Nanobody variants against ribosomal protein uS17

The target is uS17, a protein of the small ribosomal subunit, from Ureaplasma parvum serovar 3. The site lies mostly on its beta strands, with a few loop residues, and mixes hydrophobic and charged side chains.

Target sequence: MERSRRKVLEGLVVSDKMQKTVVVSVETKSKHPIYRKLVISHKKYHAHNDNDDAKVGDLVEITETRPLSATKNWRVSKILERAR

Starting nanobody: QVQLVETGGGLVQPGGSLRLSCTASGFTSSVSYWHWVRQAPGKGLEWLSGIYSTVNPRFYADSVKGRFTISRDNAKNTLYLQMNSLQPDDTAVYFCAKEELTETDDDRVYWGQGTQVTVSS

This is the structural model for those sequences.
């Protein structure tokens, strides 16, 4: 049985107001294929936050969980650096 | 009133160095992401480097990795770009940008007016 790859993203915690959940901002940069313009934006991900450990300003790794339903899921898998 | 002001541009010979500064005022968010971006004559915008306001990791485009160094001084609300080993292809207007990061999709990106860097013998 071949194991599928789960997506891993890196981003900054921008909200920790909910229990066991953080909002993580992940930077997206892309070039428009016709105009060759850089588009700078962030996507927001809701990620499970075990023990409410990650806090606003922390740099975290989030890992896609495999849903049994149509709902997409992410979890904080590592705190890369705590905000100072 | 939000403002970003770049300084430090100028004329430099190939192989030379410059240090750009960008001073921010009017921002209230404690969580942000700073960018350096450039635009060469007749070209689109090229992202160069970024740094978060709260953590130390630095991010670079492959085209400048090893030659450019981003840093910040939060006490002075100032972003820096140290540019070494400059070549004629680095000639561009260099922009500072600051992104206020929120929990919603309503992020705002603010841009400075830019500073000209010219690398020519």
């Amino acid at each position: 049985m071949e194991r599928s790859r789960r997506k891993v993203l890196e981003g900054l915690v921008v909200s920790d107001k909910m229990q066991k959940t953080v909002v993580v901002s992940v930077e997206t940069k892309s070039k428009h294929p016709i105009y060759r313009k850089l588009v700078i934006s962030h996507k927001k991900y809701h990620a499970h936050n075990d023990n409410d450990d990650a806090k606003v300003g922390d740099l975290v790794e989030i890992t896609e969980t495999r849903p049994l339903s149509a709902t997409k899921n992410w979890r904080v898998s590592k705190i890369l650096e705590r905000a100072r | 009133q939000v403002q970003l002001v770049e300084t430090g541009g100028g004329l430099v010979q190939p192989g030379g160095s410059l240090r750009l500064s960008c001073t921010a005022s009017g921002f209230t968010s404690s969580v942000s992401y700073w960018h350096w971006v450039r635009q060469a004559p007749g070209k689109g915008l090229e992202w160069l480097s970024g740094i978060y306001s709260t953590v130390n990791p630095r991010f670079y485009a492959d085209s400048v990795k090893g030659r450019f160094t981003i840093s910040r001084d939060n006490a002075k609300n100032t972003l820096y770009l140290q540019m070494n080993s400059l070549q004629p292809d680095d000639t561009a207007v260099y922009f500072c940008a600051k992104e206020e990061l929120t929990e919603t999709d309503d992020d705002r990106v603010y841009w400075g007016q830019g500073t000209q860097v010219t690398v020519s013998s």

All structures and binding changes here are computational predictions, not observations. Numbering is sequential along each chain, with no antibody scheme applied. Each round makes two replacements in the best binder so far, the incumbent.

Round 1 changes proline 57 to arginine and glutamate 99 to threonine. Computationally, this binder compares favorably with the start. Arg57 keeps proline's contact with target Leu59 and adds a salt bridge to target Glu10, while Thr99 gives up a hydrogen bond to target His42 and only grazes it. Either could be responsible, and both carry forward.

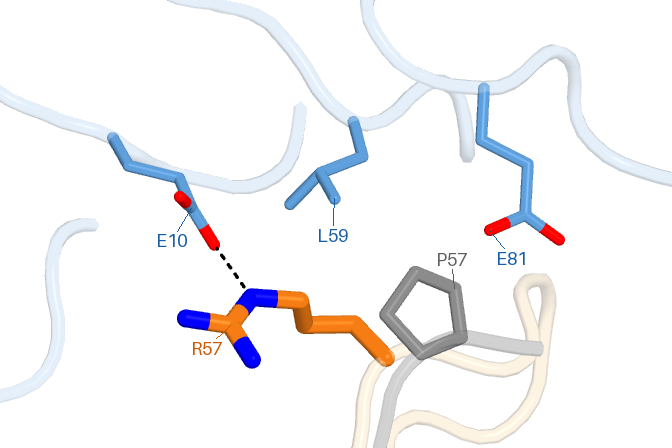
Proline 57 to arginine near target Glu10, Leu59 and Glu81, with the old side chain gray, the new one orange and target residues blue. Here and below, any dashes link polar atoms that lie close in one sampled model; the text follows the consensus of the predictions, so the two can differ.

Round 2 takes tyrosine 52 to methionine and valine 55 to histidine. Put simply, the binder is predicted to stick far less tightly. Met52 keeps target Leu12 but loses Leu59. His55 adds hydrogen bonds to target Gly57 and Glu81, yet neighboring Thr54 stops resting against target Gly57 and Ala83. The new bonds apparently cannot compensate for looser CDR2 packing.

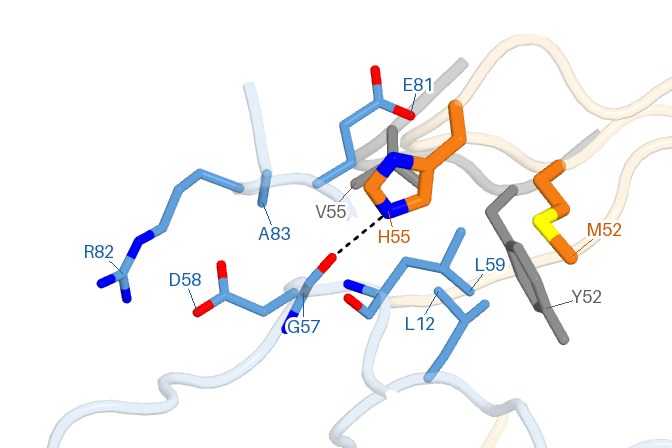
Tyrosine 52 to methionine and valine 55 to histidine, with target Leu12, Gly57, Leu59 and Glu81.

With histidine 35 to tryptophan and aspartate 107 to tryptophan, round 3's affinity is estimated to be far below the incumbent's. Position 35 loses target Ile40, and position 107 trades a salt bridge with target Lys44 for a glancing contact with His42. Binder Thr102 also loses its backbone bond to that lysine, so two parts of the interface suffer.

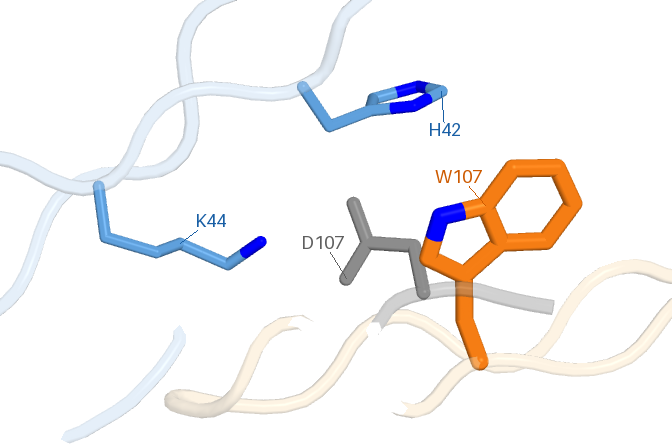
Aspartate 107 to tryptophan, with target His42 and Lys44.

Round 4 examines serine 29 to leucine and arginine 57 to alanine. Predicted binding is essentially unaffected, and the incumbent stays. Neither residue at 29 makes lasting contact. Ala57 loses target Glu10 and Leu59, but its backbone bonds to target Glu81, and binder Thr99 settles against target His42. The arginine's salt bridge therefore looks dispensable.

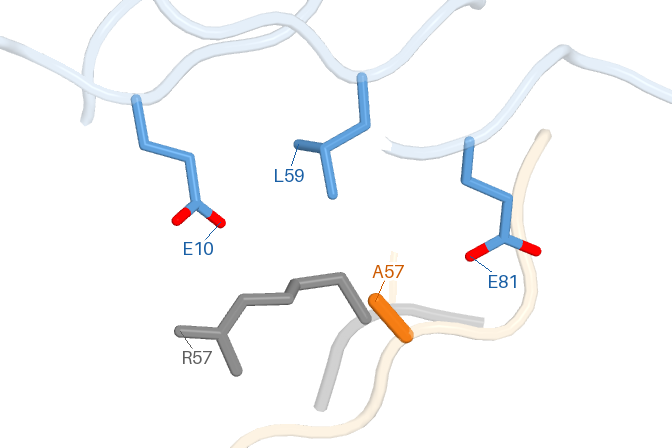
Arginine 57 to alanine, with target Glu10, Leu59 and Glu81.

If the binder takes on valine 31 to leucine and arginine 57 to alanine, as in round 5, its engagement is expected to improve. In CDR1, Val31 touched target Leu12, whereas the longer Leu31 reaches target Val14 and Val56. Ala57 behaves as in the previous, neutral round, which points to leucine's hydrophobic fit as the gain. Both replacements join the incumbent.

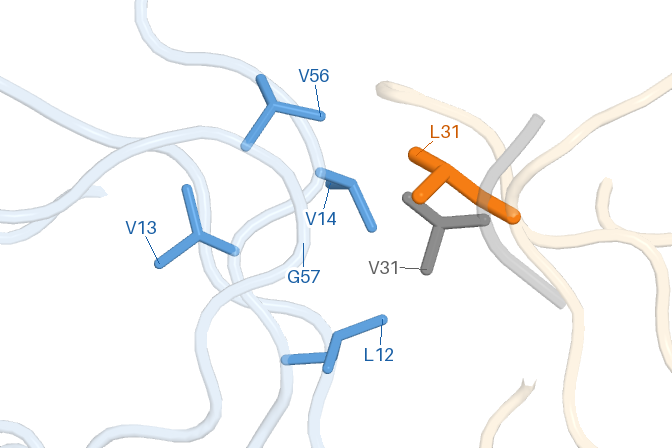
Valine 31 to leucine, with target Leu12, Val14 and Val56.

Once round 6 introduces leucine 31 to tyrosine and threonine 104 to aspartate, computed affinity is lower. Tyr31 keeps target Val56 but exchanges Val14 for Gly57, while Asp104 retains threonine's backbone bond to target Lys44. The large, polar-tipped ring may suit the valine pair less well than leucine does.

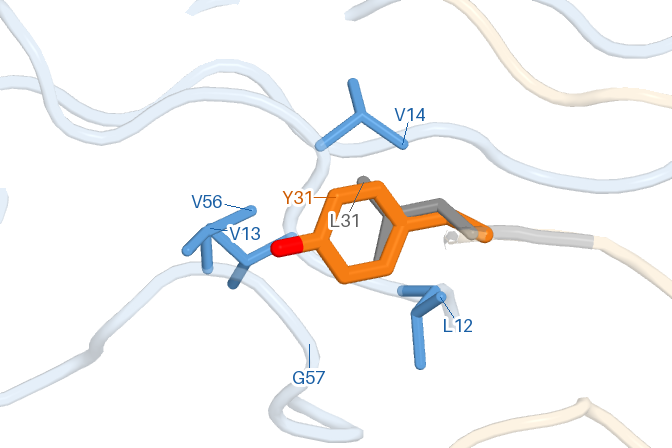
Leucine 31 to tyrosine, with target Val14, Val56 and Gly57.

Round 7 changes threonine 99 to valine and glutamate 103 to tyrosine, both in CDR3. Computationally, it binds less well than the incumbent. Val99 still lies against target His42. Tyr103 contacts target Val14 and Ser15 but cannot replace glutamate's salt bridge to target Lys17, a plausible source of the loss.

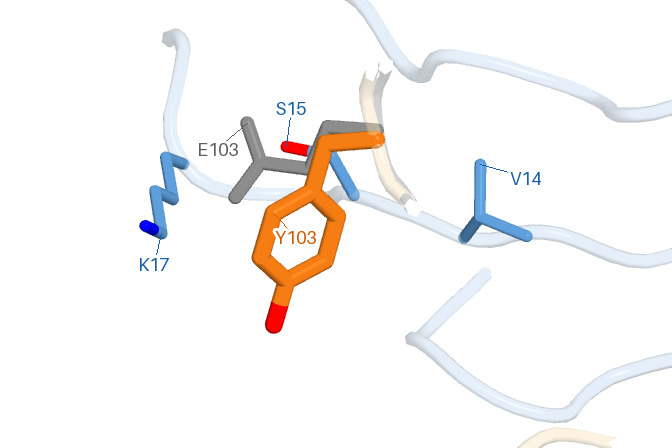
Glutamate 103 to tyrosine, with target Val14, Ser15 and Lys17.

In round 8, phenylalanine 59 to leucine and threonine 102 to serine make the modelled binder stick less tightly. Phe59 leaned on target Glu10, and the smaller leucine finds no stable partner. Ser102 preserves the backbone bond to target Lys44, so the visible loss is at 59, although neither replacement is tested alone.

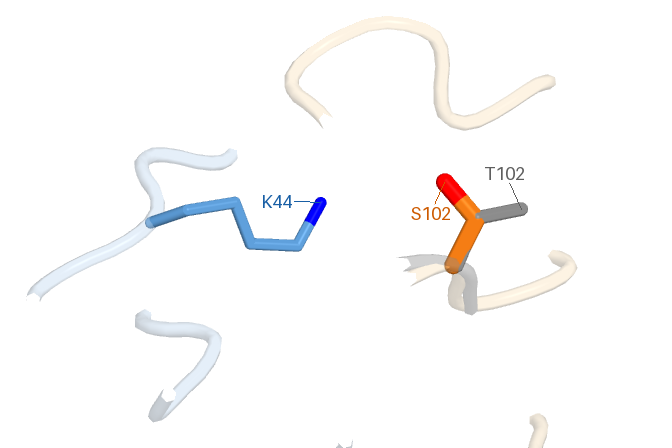
Threonine 102 to serine, with target Lys44.

For round 9, threonine 99 to serine with threonine 104 to aspartate, estimated affinity is close to that of the incumbent, which stays. Ser99 adds a hydrogen bond to target His42, while binder Tyr33 loses one to target Glu27. Asp104 again holds target Lys44 through its backbone. Its apparent harmlessness here suggests that Tyr31 caused the drop in round 6.

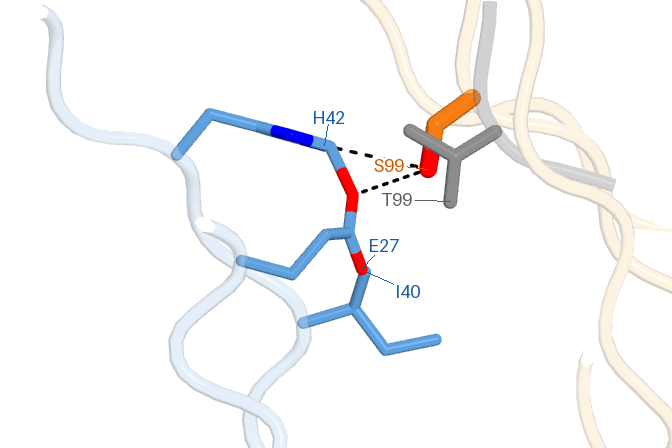
Threonine 99 to serine, with target Glu27, Ile40 and His42.

Round 10 examines tyrosine 52 to phenylalanine and phenylalanine 59 to isoleucine. Predicted binding is diminished. Phe52 covers target Leu12 and Leu59 as tyrosine did, but Ile59 loses target Glu10. Together with round 8, this suggests that position 59 needs the reach of an aromatic ring.

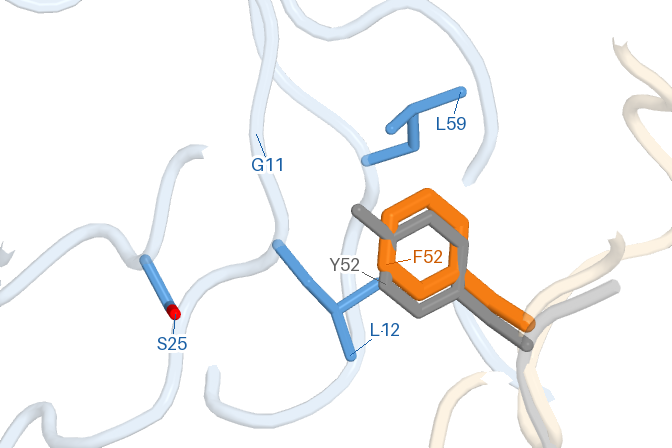
Tyrosine 52 to phenylalanine, with target Leu12 and Leu59.

If the binder takes on leucine 31 to valine and tyrosine 33 to isoleucine, as in round 11, its engagement is expected to suffer. Val31 retreats from target Val14 and Val56 to Leu12. Ile33 touches target His42 but, lacking a hydroxyl, forfeits the hydrogen bond to target Glu27. Both losses may matter.

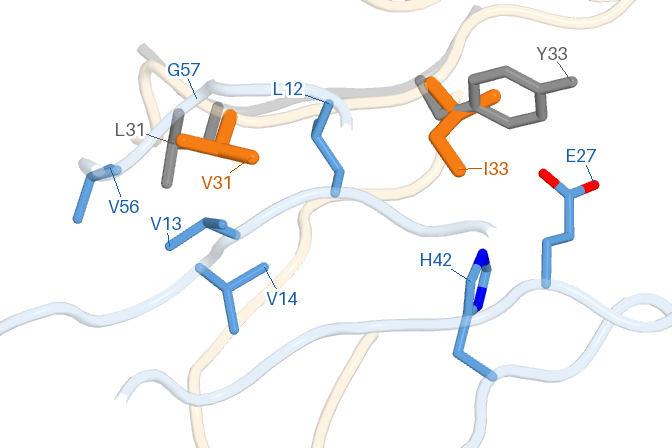
Leucine 31 to valine and tyrosine 33 to isoleucine, with target Leu12, Val14, Glu27, His42 and Val56.

Once round 12 brings in tyrosine 33 to lysine and histidine 35 to tyrosine, computed affinity is higher. Lys33 replaces a hydrogen bond to target Glu27 with a salt bridge. Tyr35 keeps histidine's contact with target Ile40 and reaches further, hydrogen bonding to target Glu27 and His42. A positive charge and a hydroxyl plausibly complement the same carboxylate, and the pair carries forward.

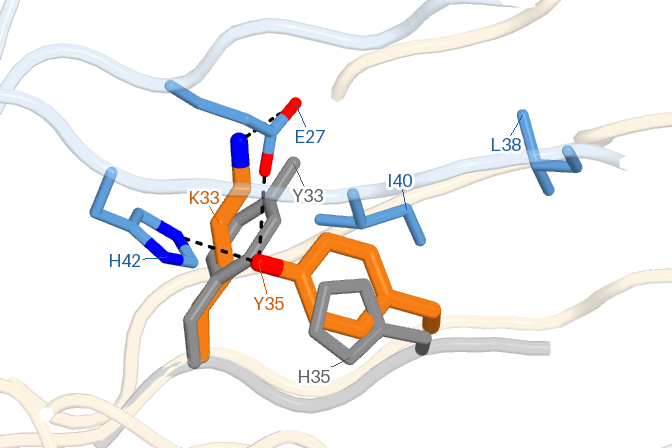
Tyrosine 33 to lysine and histidine 35 to tyrosine, with target Glu27, Ile40 and His42.

Round 13 changes threonine 54 to phenylalanine and threonine 104 to aspartate. Computationally, it compares unfavorably with the new incumbent. Phe54 keeps the backbone pairing with target Arg84 and touches Ala83, but loses threonine's packing and hydrogen bond at target Gly57. With Asp104 still bonded to target Lys44, position 54 is the likelier cause.

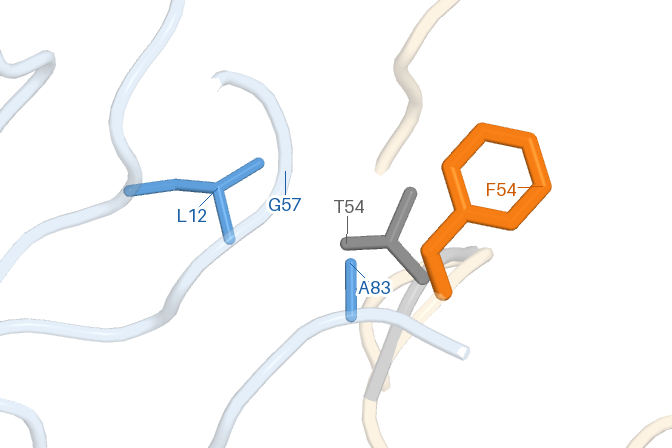
Threonine 54 to phenylalanine, with target Leu12, Gly57 and Ala83.

In round 14, valine 55 to proline and asparagine 56 to serine are predicted to make the binder stick far less tightly. Pro55 still meets target Leu59 and Glu81, and Ser56 keeps the backbone bond to that glutamate. Binder Thr54, however, lets go of target Gly57 and Arg84, perhaps because proline's constrained backbone reshapes the loop.

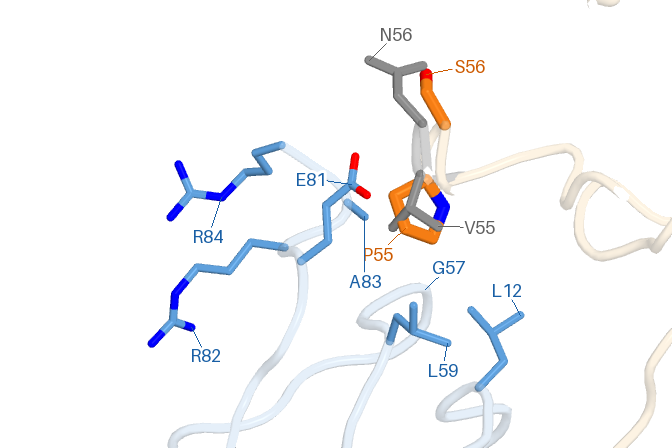
Valine 55 to proline and asparagine 56 to serine, with target Gly57, Leu59, Glu81 and Arg84.

With threonine 54 to asparagine and valine 55 to serine, round 15's affinity is estimated to be much lower than the incumbent's. Asn54 still bonds to target Gly57 and gains Leu12, but loses the backbone pairing with target Arg84. Ser55 trades packing against target Leu59 and Glu81 for a hydrogen bond to the latter, probably a poor exchange for nonpolar contact.

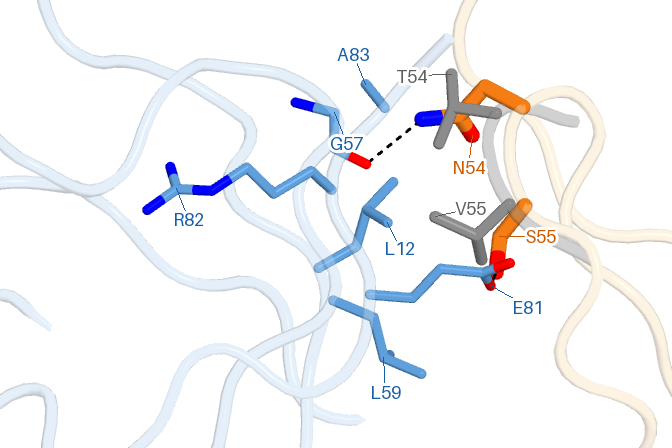
Threonine 54 to asparagine and valine 55 to serine, with target Leu12, Gly57, Leu59 and Glu81.

Round 16 examines tyrosine 52 to asparagine and glutamate 103 to arginine. Modelled binding is sharply diminished. The small Asn52 keeps target Leu12 but no longer spans to Leu59. Arg103 loses the hydrogen bond to target Ser15 and puts a positive charge beside target Lys17, presumably turning attraction into repulsion.

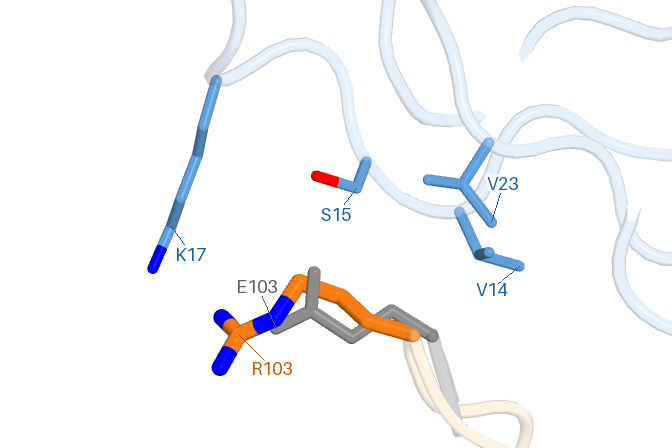
Glutamate 103 to arginine, with target Ser15 and Lys17.

If the binder takes on leucine 31 to valine and threonine 99 to glutamate, as in round 17, its engagement is expected to weaken. Val31 again leaves target Val14 and Val56 for Leu12. Glu99 hydrogen bonds to target His42 while binder Tyr35 stops doing so, suggesting that they compete for it.

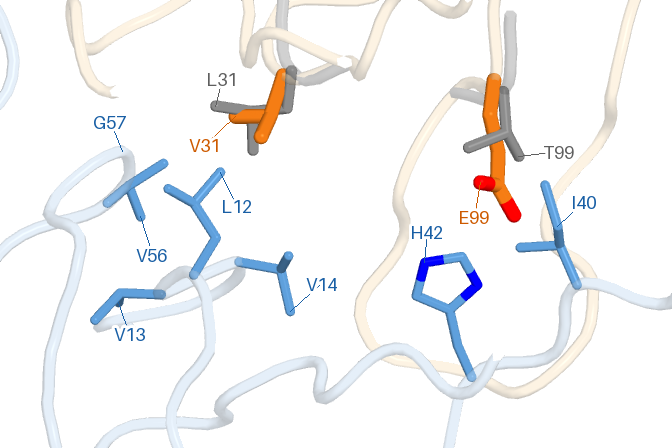
Leucine 31 to valine and threonine 99 to glutamate, with target Leu12, Val14, His42 and Val56.

Once round 18 introduces threonine 54 to glutamate and phenylalanine 59 to glutamate, predicted affinity is lower. Glu54 still touches target Gly57 but loses the hydrogen bonds to it and to target Arg84. Glu59 gains a salt bridge to target Lys29, yet sits near target Glu10 and Glu27, where repulsion may outweigh that benefit.

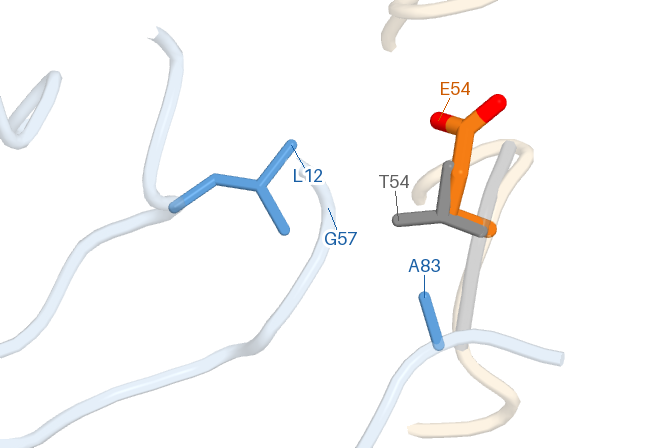
Threonine 54 to glutamate, with target Leu12, Gly57 and Ala83.

The best design overall is the round 12 variant, which differs from the start by Leu31, Lys33, Tyr35, Ala57 and Thr99. It is predicted to bind far better than the start, with a confidently modelled interface.

Final sequence: QVQLVETGGGLVQPGGSLRLSCTASGFTSSLSKWYWVRQAPGKGLEWLSGIYSTVNARFYADSVKGRFTISRDNAKNTLYLQMNSLQPDDTAVYFCAKTELTETDDDRVYWGQGTQVTVSS

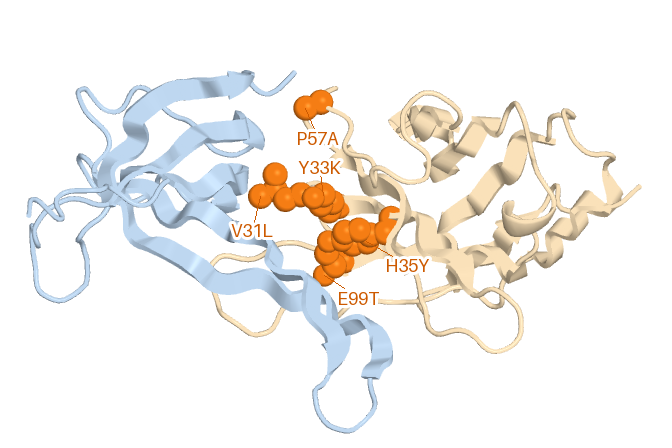
The whole final complex, with the target pale blue, the binder pale orange and side chains that differ from the start as orange spheres.

Against this target, the predictions favor hydrophobic side chains of matching size: leucine at binder position 31 for target Val14 and Val56, an aromatic at 52 across target Leu12 and Leu59, valine at 55 beside that same Leu59, and phenylalanine at 59 against target Glu10. They also favor complementary polar groups, with binder Lys33 and Tyr35 around target Glu27, binder Glu103 at target Lys17, and binder Asp107 at target Lys44. Threonine suits binder position 54, against the target backbone, and threonine or serine suits 99, beside target His42. Binder positions 56, 57, 102 and 104 bond through their backbones, so their side chains may matter less.

Since replacements come in pairs, these assignments are inferences. The predictions disfavor like charges facing each other, proline at 55, tryptophans at 35 and 107 together, and new hydrogen bonds bought at the cost of CDR2 packing.